The target was a DNA alkylation repair enzyme from a Bacteroidales bacterium.

Target sequence: MTNWAVCDTFCNHTMGAFLKSYPDYISRLYDWCSSPNKWIRRASAVSLIVPAREGLFLEESFKIAGLLLEDKEDLVQKGYGWLLKVSSHSHQEEVFNFVMERRGKMPRTALRYAIEKMPRELRSKAMEKIQ

Starting nanobody, numbered sequentially along the chain: QVQLQESGGGSVQAGGSLTLSCAASGYTFEDYYHGWFRQAPGKENEGVAAISSYLGIKTYADSVKGRFTISRDNAKDTVYLRMNSLKPEDTAIYYCASGRYSFTRREYYQYWGQGTQVTVSS

The two are predicted to dock like this:
Amino acid sequence: MTNWAVCDTFCNHTMGAFLKSYPDYISRLYDWCSSPNKWIRRASAVSLIVPAREGLFLEESFKIAGLLLEDKEDLVQKGYGWLLKVSSHSHQEEVFNFVMERRGKMPRTALRYAIEKMPRELRSKAMEKIQ
Amino acid sequence: QVQLQESGGGSVQAGGSLTLSCAASGYTFEDYYHGWFRQAPGKENEGVAAISSYLGIKTYADSVKGRFTISRDNAKDTVYLRMNSLKPEDTAIYYCASGRYSFTRREYYQYWGQGTQVTVSS
């Protein structure tokens, strides 16, 4: 995939529907998290966004976010940050806890994405000075 | 053969507490999500609480949040529901279930117990 708009469209609609029907294939996304290709690493997170919007695959989404946690590529950080944001619609407390446990190592970009839709109190806590 | 056995149900006055247990056998306990569902007379079955597999992520229905606590003991293959500050509205048959991928969607829960009655009087 050489165009981000094509990659995001494919991952959001086609891969999301496929994984809902064949959830055993989610484990293949874990292998993508270590790809030398940054678009494939982003795709590992973005492929779960449609099911995540429905409240599915939270533990699997957290595993991907954990594998990508310290990724240096901005587009990968935005990818898993977006996945966490969408997951927070149905699982706000769980995503908040995930972030709070890892915010010392989580890039600022991914952190801001993940908490974007949370109440002001939770966003303030997540952004507080670390030690 | 998979079995889920609930215990700990009974009668209690409003404001009281009960702890339900669900002993599991016949599958790799730590690989599954575990949940509690309830069905009150004349009402549809609803999810109450669930705990994920290896990460132990816990979720609760809004109606029980802050009052109920789900937990599990992988060494005993047992999941628990501690119910505090019980209300008459909590009166229902409580079912233990195990599944994967979803905390709340019944179609993702493969195995179900027989249920245990909880009655909360005014």
């Amino acid at each position: 995939m050489t165009n981000w708009a094509v990659c995001d469209t494919f991952c959001n609609h086609t891969m999301g529907a496929f994984l809902k029907s064949y959830p055993d294939y989610i484990s293949r996304l874990y292998d993508w998290c270590s790809s030398p290709n940054k678009w494939i690493r982003r795709a590992s997170a973005v492929s779960l966004i449609v099911p995540a919007r429905e409240g599915l695959f939270l533990e699997e989404s957290f595993k991907i976010a954990g594998l990508l946690l310290e990724d240096k590529e901005d587009l990968v950080q935005k990818g898993y940050g977006w996945l966490l944001k969408v997951s927070s619609h149905s699982h706000q407390e769980e995503v908040f806890n995930f972030v709070m446990e890892r915010r010392g190592k989580m890039p600022r970009t991914a952190l801001r994405y993940a908490i974007e839709k949370m109440p002001r109190e939770l966003r303030s806590k997540a952004m507080e000075k670390i030690q | 053969q998979v079995q889920l056995q609930e215990s700990g149900g009974g009668s209690v006055q409003a404001g009281g507490s009960l702890t339900l247990s669900c002993a599991a056998s016949g599958y790799t306990f730590e690989d599954y999500y575990h949940g509690w569902f309830r069905q009150a007379p004349g009402k549809e079955n609803e999810g109450v609480a669930a705990i994920s597999s290896y990460l132990g992520i816990k979720t609760y229905a809004d109606s029980v949040k802050g009052r109920f606590t789900i937990s599990r003991d992988n060494a005993k293959d047992t999941v628990y529901l501690r119910m505090n500050s019980l209300k008459p509205e909590d009166t229902a048959i409580y079912y233990c279930a195990s599944g994967r991928y979803s905390f709340t969607r019944r179609e993702y829960y493969q195995y179900w117990g027989q249920g245990t009655q909880v009655t909360v009087s005014s």

Every structure and binding outcome described here was computed rather than measured.

The first mutant combined Ser53 to Lys and Tyr54 to Lys in CDR2 with Tyr108 to Glu in CDR3. It was predicted to bind far less tightly than its parent, the starting design. In the parent, both CDR2 residues hydrogen-bonded to target Glu59, and Tyr108 rested against target Leu56. The mutant could not be placed reliably on the target, and no single replacement could be blamed.

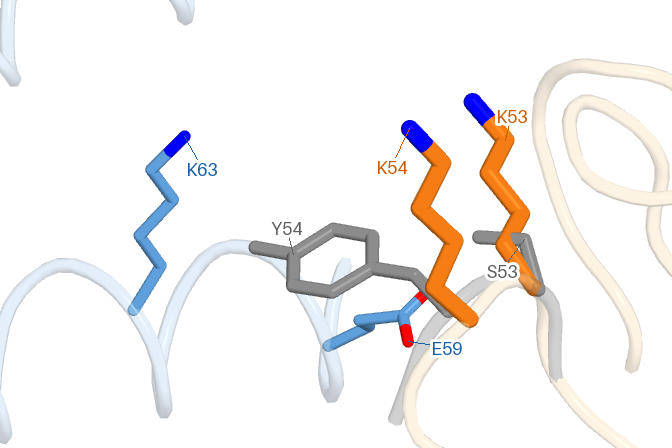
Ser53 to Lys and Tyr54 to Lys, overlaid on the parent's pose, with old side chains gray, new ones orange, and target Glu59 and Lys63 blue. In every panel, a dashed line is a polar contact in that particular model; some don't hold up in repeat predictions, and the text doesn't count them.

Leu55 to Gln in CDR2 gave a large loss of predicted affinity. The leucine had lain against target Glu59 and bonded to it through the backbone, whereas the mutant had no dependable binding mode. Since glutamine offers the same backbone, the position may need a more hydrophobic side chain.

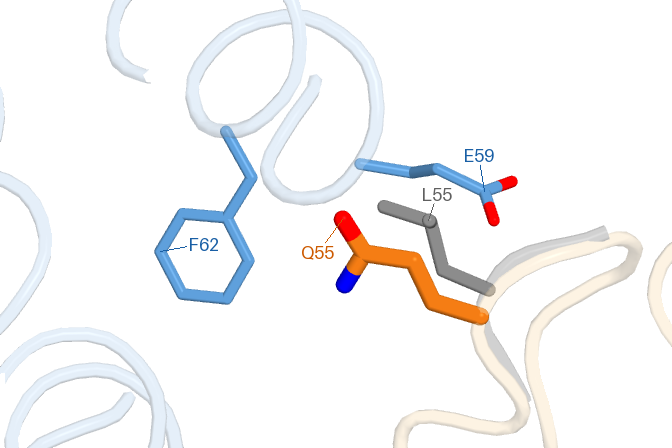
Leu55 to Gln, overlaid on the parent's pose beside target Glu59 and Phe62.

As a result of Phe103 to Leu in CDR3, predicted affinity rose sharply, and this mutant became the parent. The ring had contacted target Leu58 and His91, while the smaller leucine only grazed Leu58. Elsewhere, binder Thr59 gained a hydrogen bond to target Glu94. Removing bulk may have let the nanobody seat better.

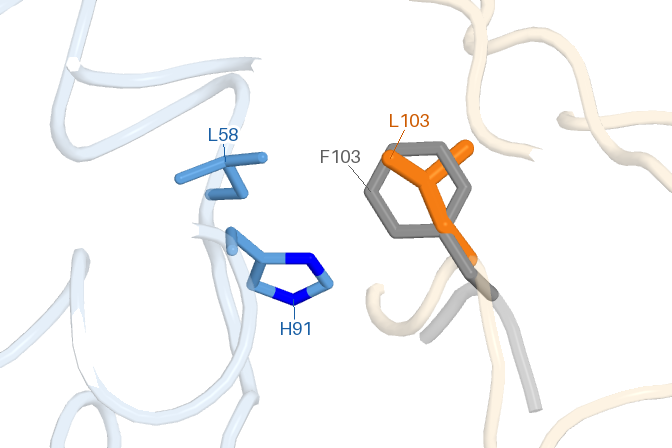
Phe103 to Leu, with target Leu58 and His91.

Taken alone, Ser52 to Gly in CDR2 was predicted to tighten binding, and it was carried forward. Binder positions 52 and 53 lost side-chain hydrogen bonds to target Glu59, and binder Ile57 lost some packing. In exchange, the backbone of binder Gly56 bonded to Glu59, and binder Tyr33 to the backbone of target Leu58 and Glu59. Glycine probably made room for the loop to close around the glutamate.

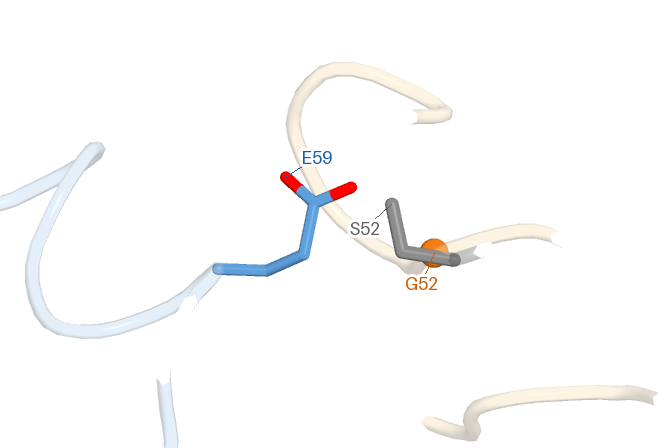
Ser52 to Gly, with target Glu59.

Tyr33 to Ser in CDR1 produced a steep drop in computed affinity. The tyrosine had packed against target Glu59 and Glu60, hydrogen-bonding to Glu60 and to the backbone of Leu58 and Glu59. Serine, apparently too short to span the gap, scarcely reached the glutamates. The salt bridge from binder Arg100 to target Glu60 also disappeared.

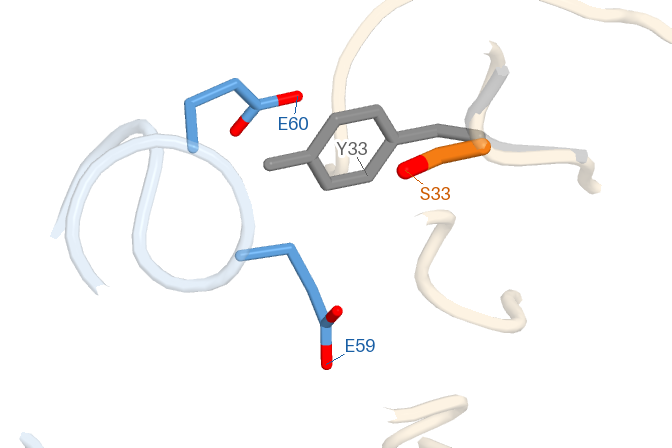
Tyr33 to Ser near target Glu59 and Glu60, with the parent overlaid on the mutant's pose.

With Tyr108 to Asp in CDR3, predicted affinity held about level, and the parent was retained. Aspartate gave up most of the ring's contact with target Leu56, while binder Ile57 regained contact with target Glu94. In this parent, the ring's contribution seemed small or easily offset.

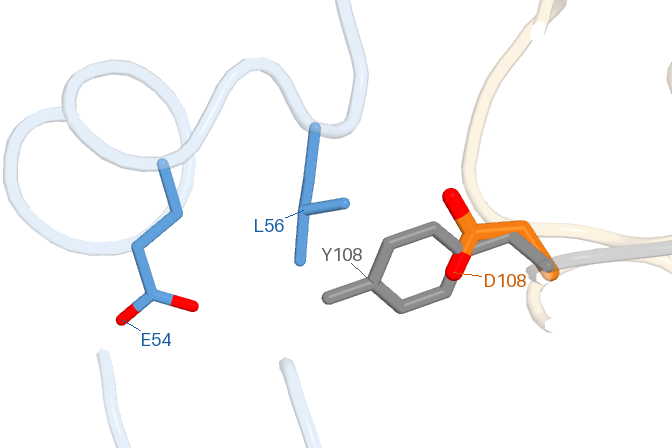
Tyr108 to Asp, with target Glu54 and Leu56.

The CDR3 mutant Arg105 to Trp was expected to bind much more weakly than the parent. Both side chains only brushed target Glu54, although binder Tyr101 lost its packing against target Leu56. Removing a positive charge near a glutamate may have mattered, but the contacts did not explain so large an effect.

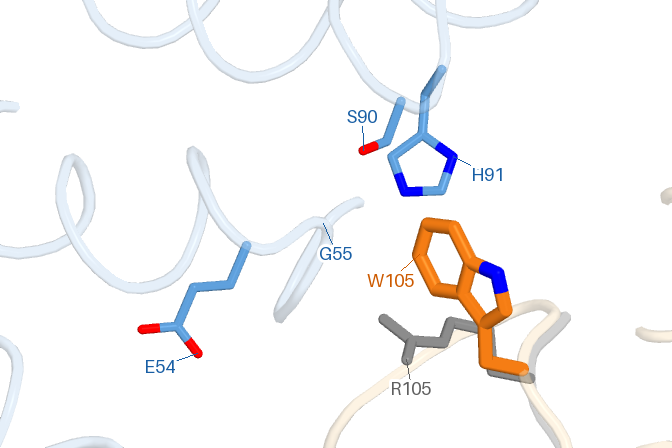
Arg105 to Trp, with target Glu54, Gly55, Ser90 and His91.

Tyr54 to Pro in CDR2 gave a probable loss of predicted affinity. The tyrosine had lain against target Glu59, Phe62 and Lys63, with its backbone hydrogen-bonded to Glu59. Proline kept only a marginal contact with Glu59, consistent with its lacking both an aromatic ring and a backbone NH to donate.

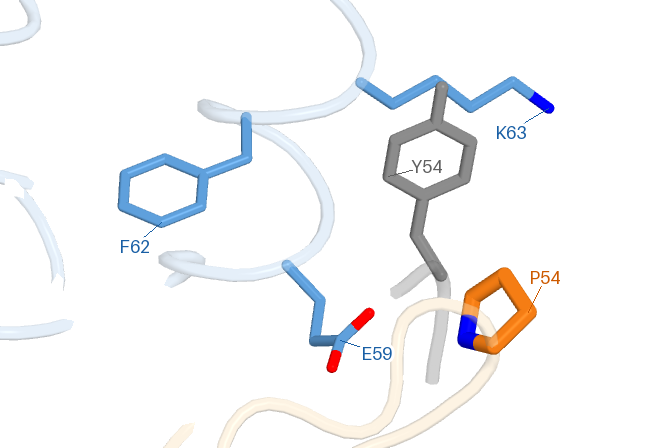
Tyr54 to Pro, with target Glu59, Phe62 and Lys63.

Following Gly52 to Asn in CDR2, modelled affinity fell sharply. The glycine had sat at the edge of contact with target Glu59, and the mutant yielded no trustworthy complex. Together with the advantage of glycine over serine, this suggested there was little room for a side chain here.

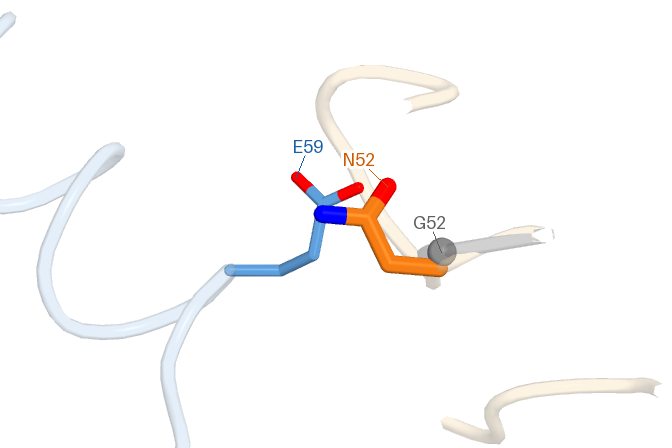
Gly52 to Asn, overlaid on the parent's pose beside target Glu59.

The next mutant combined Ser53 to Tyr and Leu55 to Tyr in CDR2 with Tyr101 to Arg in CDR3. It was predicted to bind more tightly and became the parent. Both new tyrosines kept the backbone bonds to target Glu59. Tyr53 added packing and a hydrogen bond with target Glu60. Tyr55 gave up the leucine's contact with target Phe98 but lay along Glu59, Phe62 and Lys63, bonding to the Phe62 backbone.

Arg101 preserved the bonds to the backbone of target Lys20 and Phe57 and reached that of Ser21, while losing packing against Lys20 and Leu56. Binder Arg100 lost its bonds to target Pro23 and Glu60. The new contacts presumably outweighed these losses, but the gain could not be assigned to any one replacement.

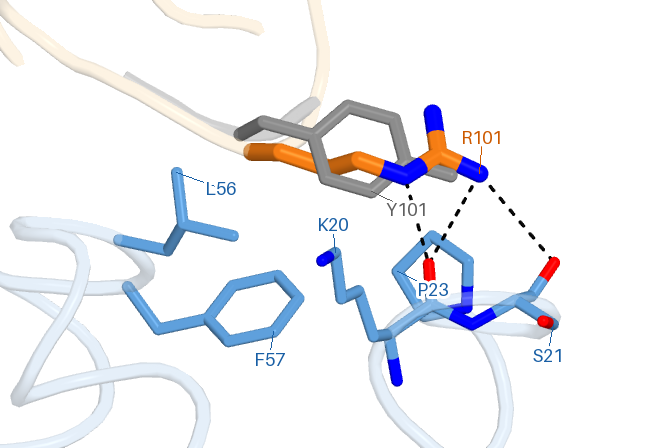
Tyr101 to Arg, with target Lys20, Ser21, Pro23, Leu56 and Phe57.

Tyr108 to Asn in CDR3 brought a loss of predicted affinity. In this parent the tyrosine contacted target Lys20 and Leu56 and hydrogen-bonded to Glu54, whereas asparagine only skimmed Leu56. Binder Arg101 and Thr104 also lost contacts. The ring's wider role may explain why removing it now carried a cost, when aspartate had been tolerated earlier.

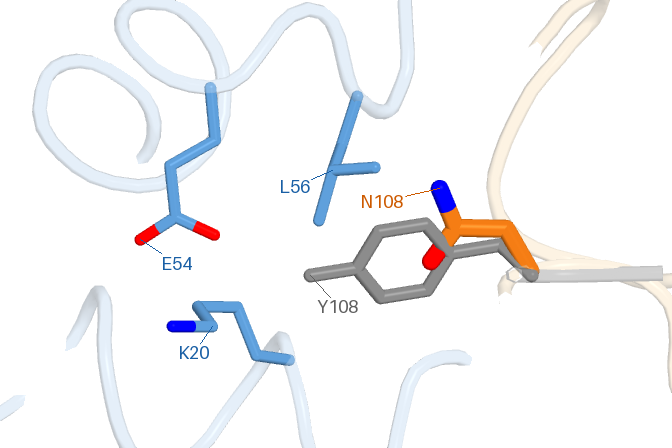
Tyr108 to Asn, with target Lys20, Glu54 and Leu56.

After Tyr53 to Asn in CDR2, computed affinity was essentially unchanged, and the parent was kept. Asparagine lost the ring's packing against target Glu60 but maintained the hydrogen bonds to Glu59 and Glu60. Binder Tyr54 and Arg100 picked up contacts with Glu60, which may have compensated for the missing ring.

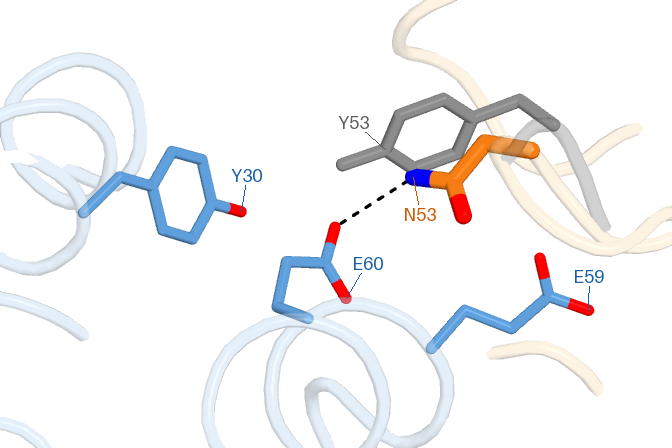
Tyr53 to Asn, with target Tyr30, Glu59 and Glu60.

On its own, Ser102 to Leu in CDR3 was predicted to weaken binding greatly. The serine had made only glancing contact with target Gly55 and Leu56, and the mutant's placement was uncertain. A bulky, branched side chain may have crowded the target or distorted the loop.

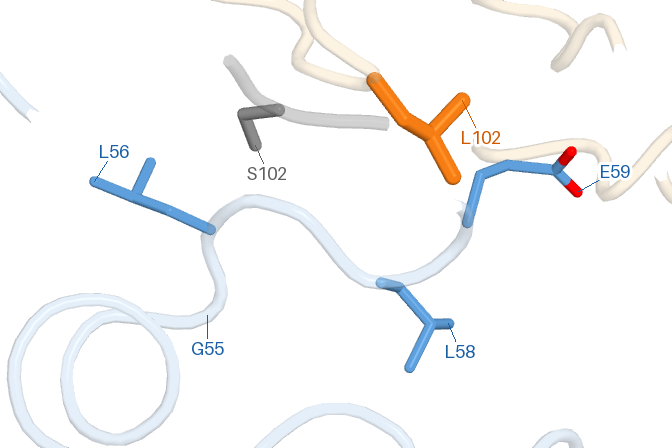
Ser102 to Leu, with target Gly55, Leu56, Leu58 and Glu59.

Arg101 to Phe in CDR3 showed a loss of modelled affinity. Phenylalanine packed against target Lys20, Pro23 and Phe57 and kept the backbone pairing with Phe57, but could not hydrogen-bond to the backbone of Lys20 or Ser21. Both arginine and the earlier tyrosine had bonded to Lys20, suggesting that a donor at the side-chain tip was useful.

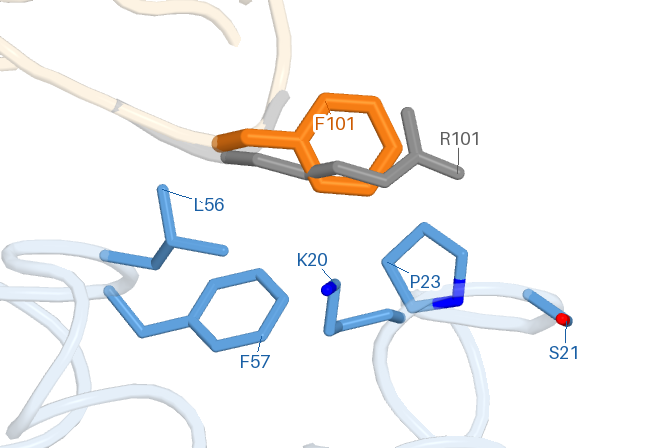
Arg101 to Phe, with target Lys20, Ser21, Pro23, Leu56 and Phe57.

When Tyr53 to Glu in CDR2 was combined with Arg100 to Lys and Tyr108 to Phe in CDR3, predicted affinity decreased steeply. No reliable complex emerged, and the effects could not be separated. Glu53 might have been repelled by target Glu59 and Glu60, Lys100 might have altered the salt bridge to target Asp24, and Phe108 lacked the hydroxyl for bonding to target Glu54.

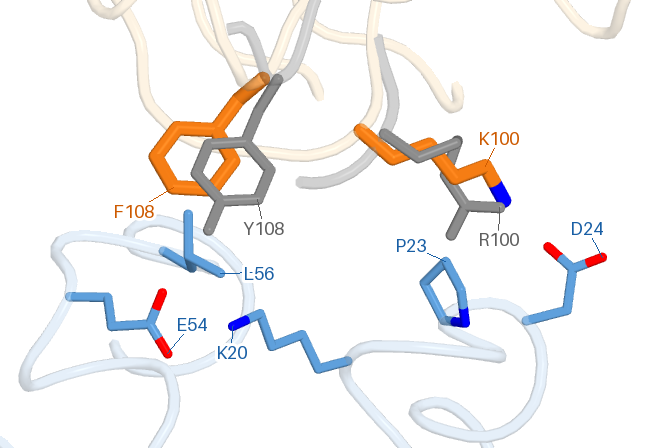
Tyr108 to Phe and Arg100 to Lys, overlaid on the parent's pose beside target Lys20, Pro23, Asp24, Glu54 and Leu56.

The CDR3 mutant Thr104 to Gly was expected to bind about as tightly as the parent, which was retained. Threonine had leaned on target His91, while glycine made no persistent contact, so this interaction appeared dispensable.

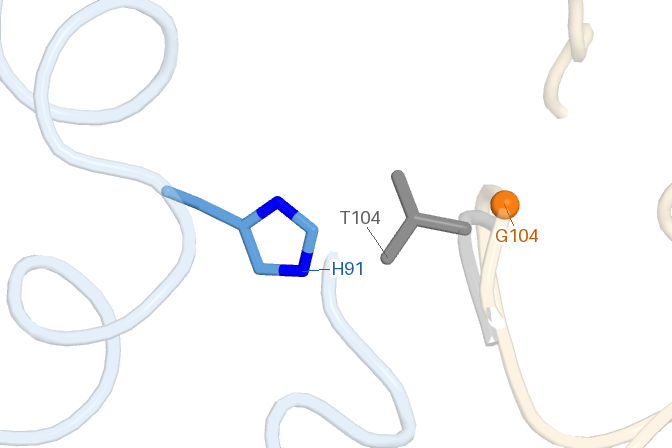
Thr104 to Gly, with target His91.

Tyr53 to Asp and Tyr54 to Trp in CDR2, together with Ser102 to Asn in CDR3, gave a large loss of predicted affinity. The tyrosines had between them engaged target Glu59, Glu60 and Lys63, but the mutant had no well-defined pose. Repulsion between Asp53 and the glutamates was plausible, as was crowding at binder position 54 or 102, though no cause was isolated.

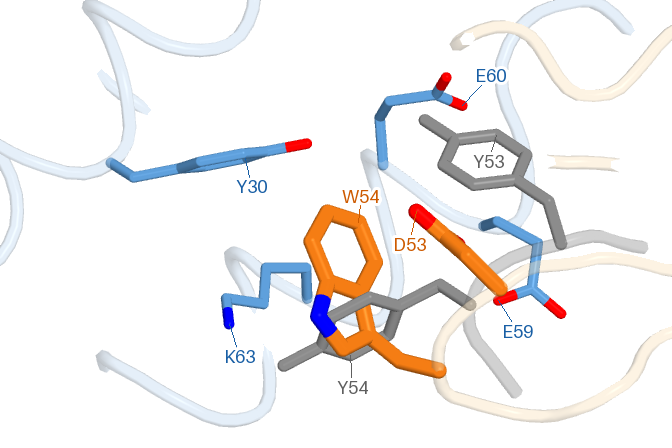
Tyr54 to Trp and Tyr53 to Asp, with target Tyr30, Glu59, Glu60 and Lys63.

The best design overall carried Ser52 to Gly, Ser53 to Tyr, Leu55 to Tyr, Tyr101 to Arg and Phe103 to Leu. It was predicted to bind far more tightly than the starting nanobody, with a confidently modelled interface.

Final sequence: QVQLQESGGGSVQAGGSLTLSCAASGYTFEDYYHGWFRQAPGKENEGVAAIGYYYGIKTYADSVKGRFTISRDNAKDTVYLRMNSLKPEDTAIYYCASGRRSLTRREYYQYWGQGTQVTVSS

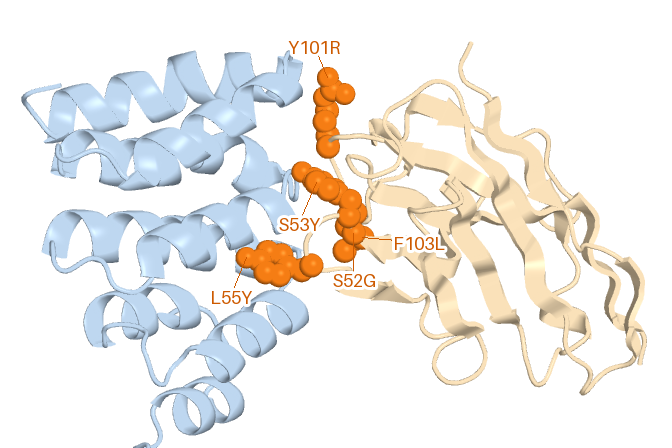
The final complex, with the target pale blue, the binder pale orange and side chains that differ from the start as orange spheres.

The predictions favored a binder that surrounded target Glu59 with backbone hydrogen bonds from CDR2 positions 53 to 57, supported by glycine at 52 and the long reach of Tyr33. Binder position 53 suited a neutral side chain able to bond to target Glu60, either tyrosine or asparagine, while tyrosines at 54 and 55 covered target Glu59, Phe62 and Lys63. In CDR3, they favored a long hydrogen-bond donor at 101, reaching the backbone of target Lys20 and Ser21, along with serine at 102, leucine over phenylalanine at 103 and arginine at 105. Binder Arg100 paired with target Asp24, and binder Tyr108 engaged target Lys20, Glu54 and Leu56.

The predictions disfavored larger side chains at binder positions 52 and 102, serine at 33, glutamine at 55, phenylalanine at 101, tryptophan at 105, asparagine at 108 in the final interface, and probably proline at 54. Charged residues at 53 were also suspect, although they were tested only alongside other replacements.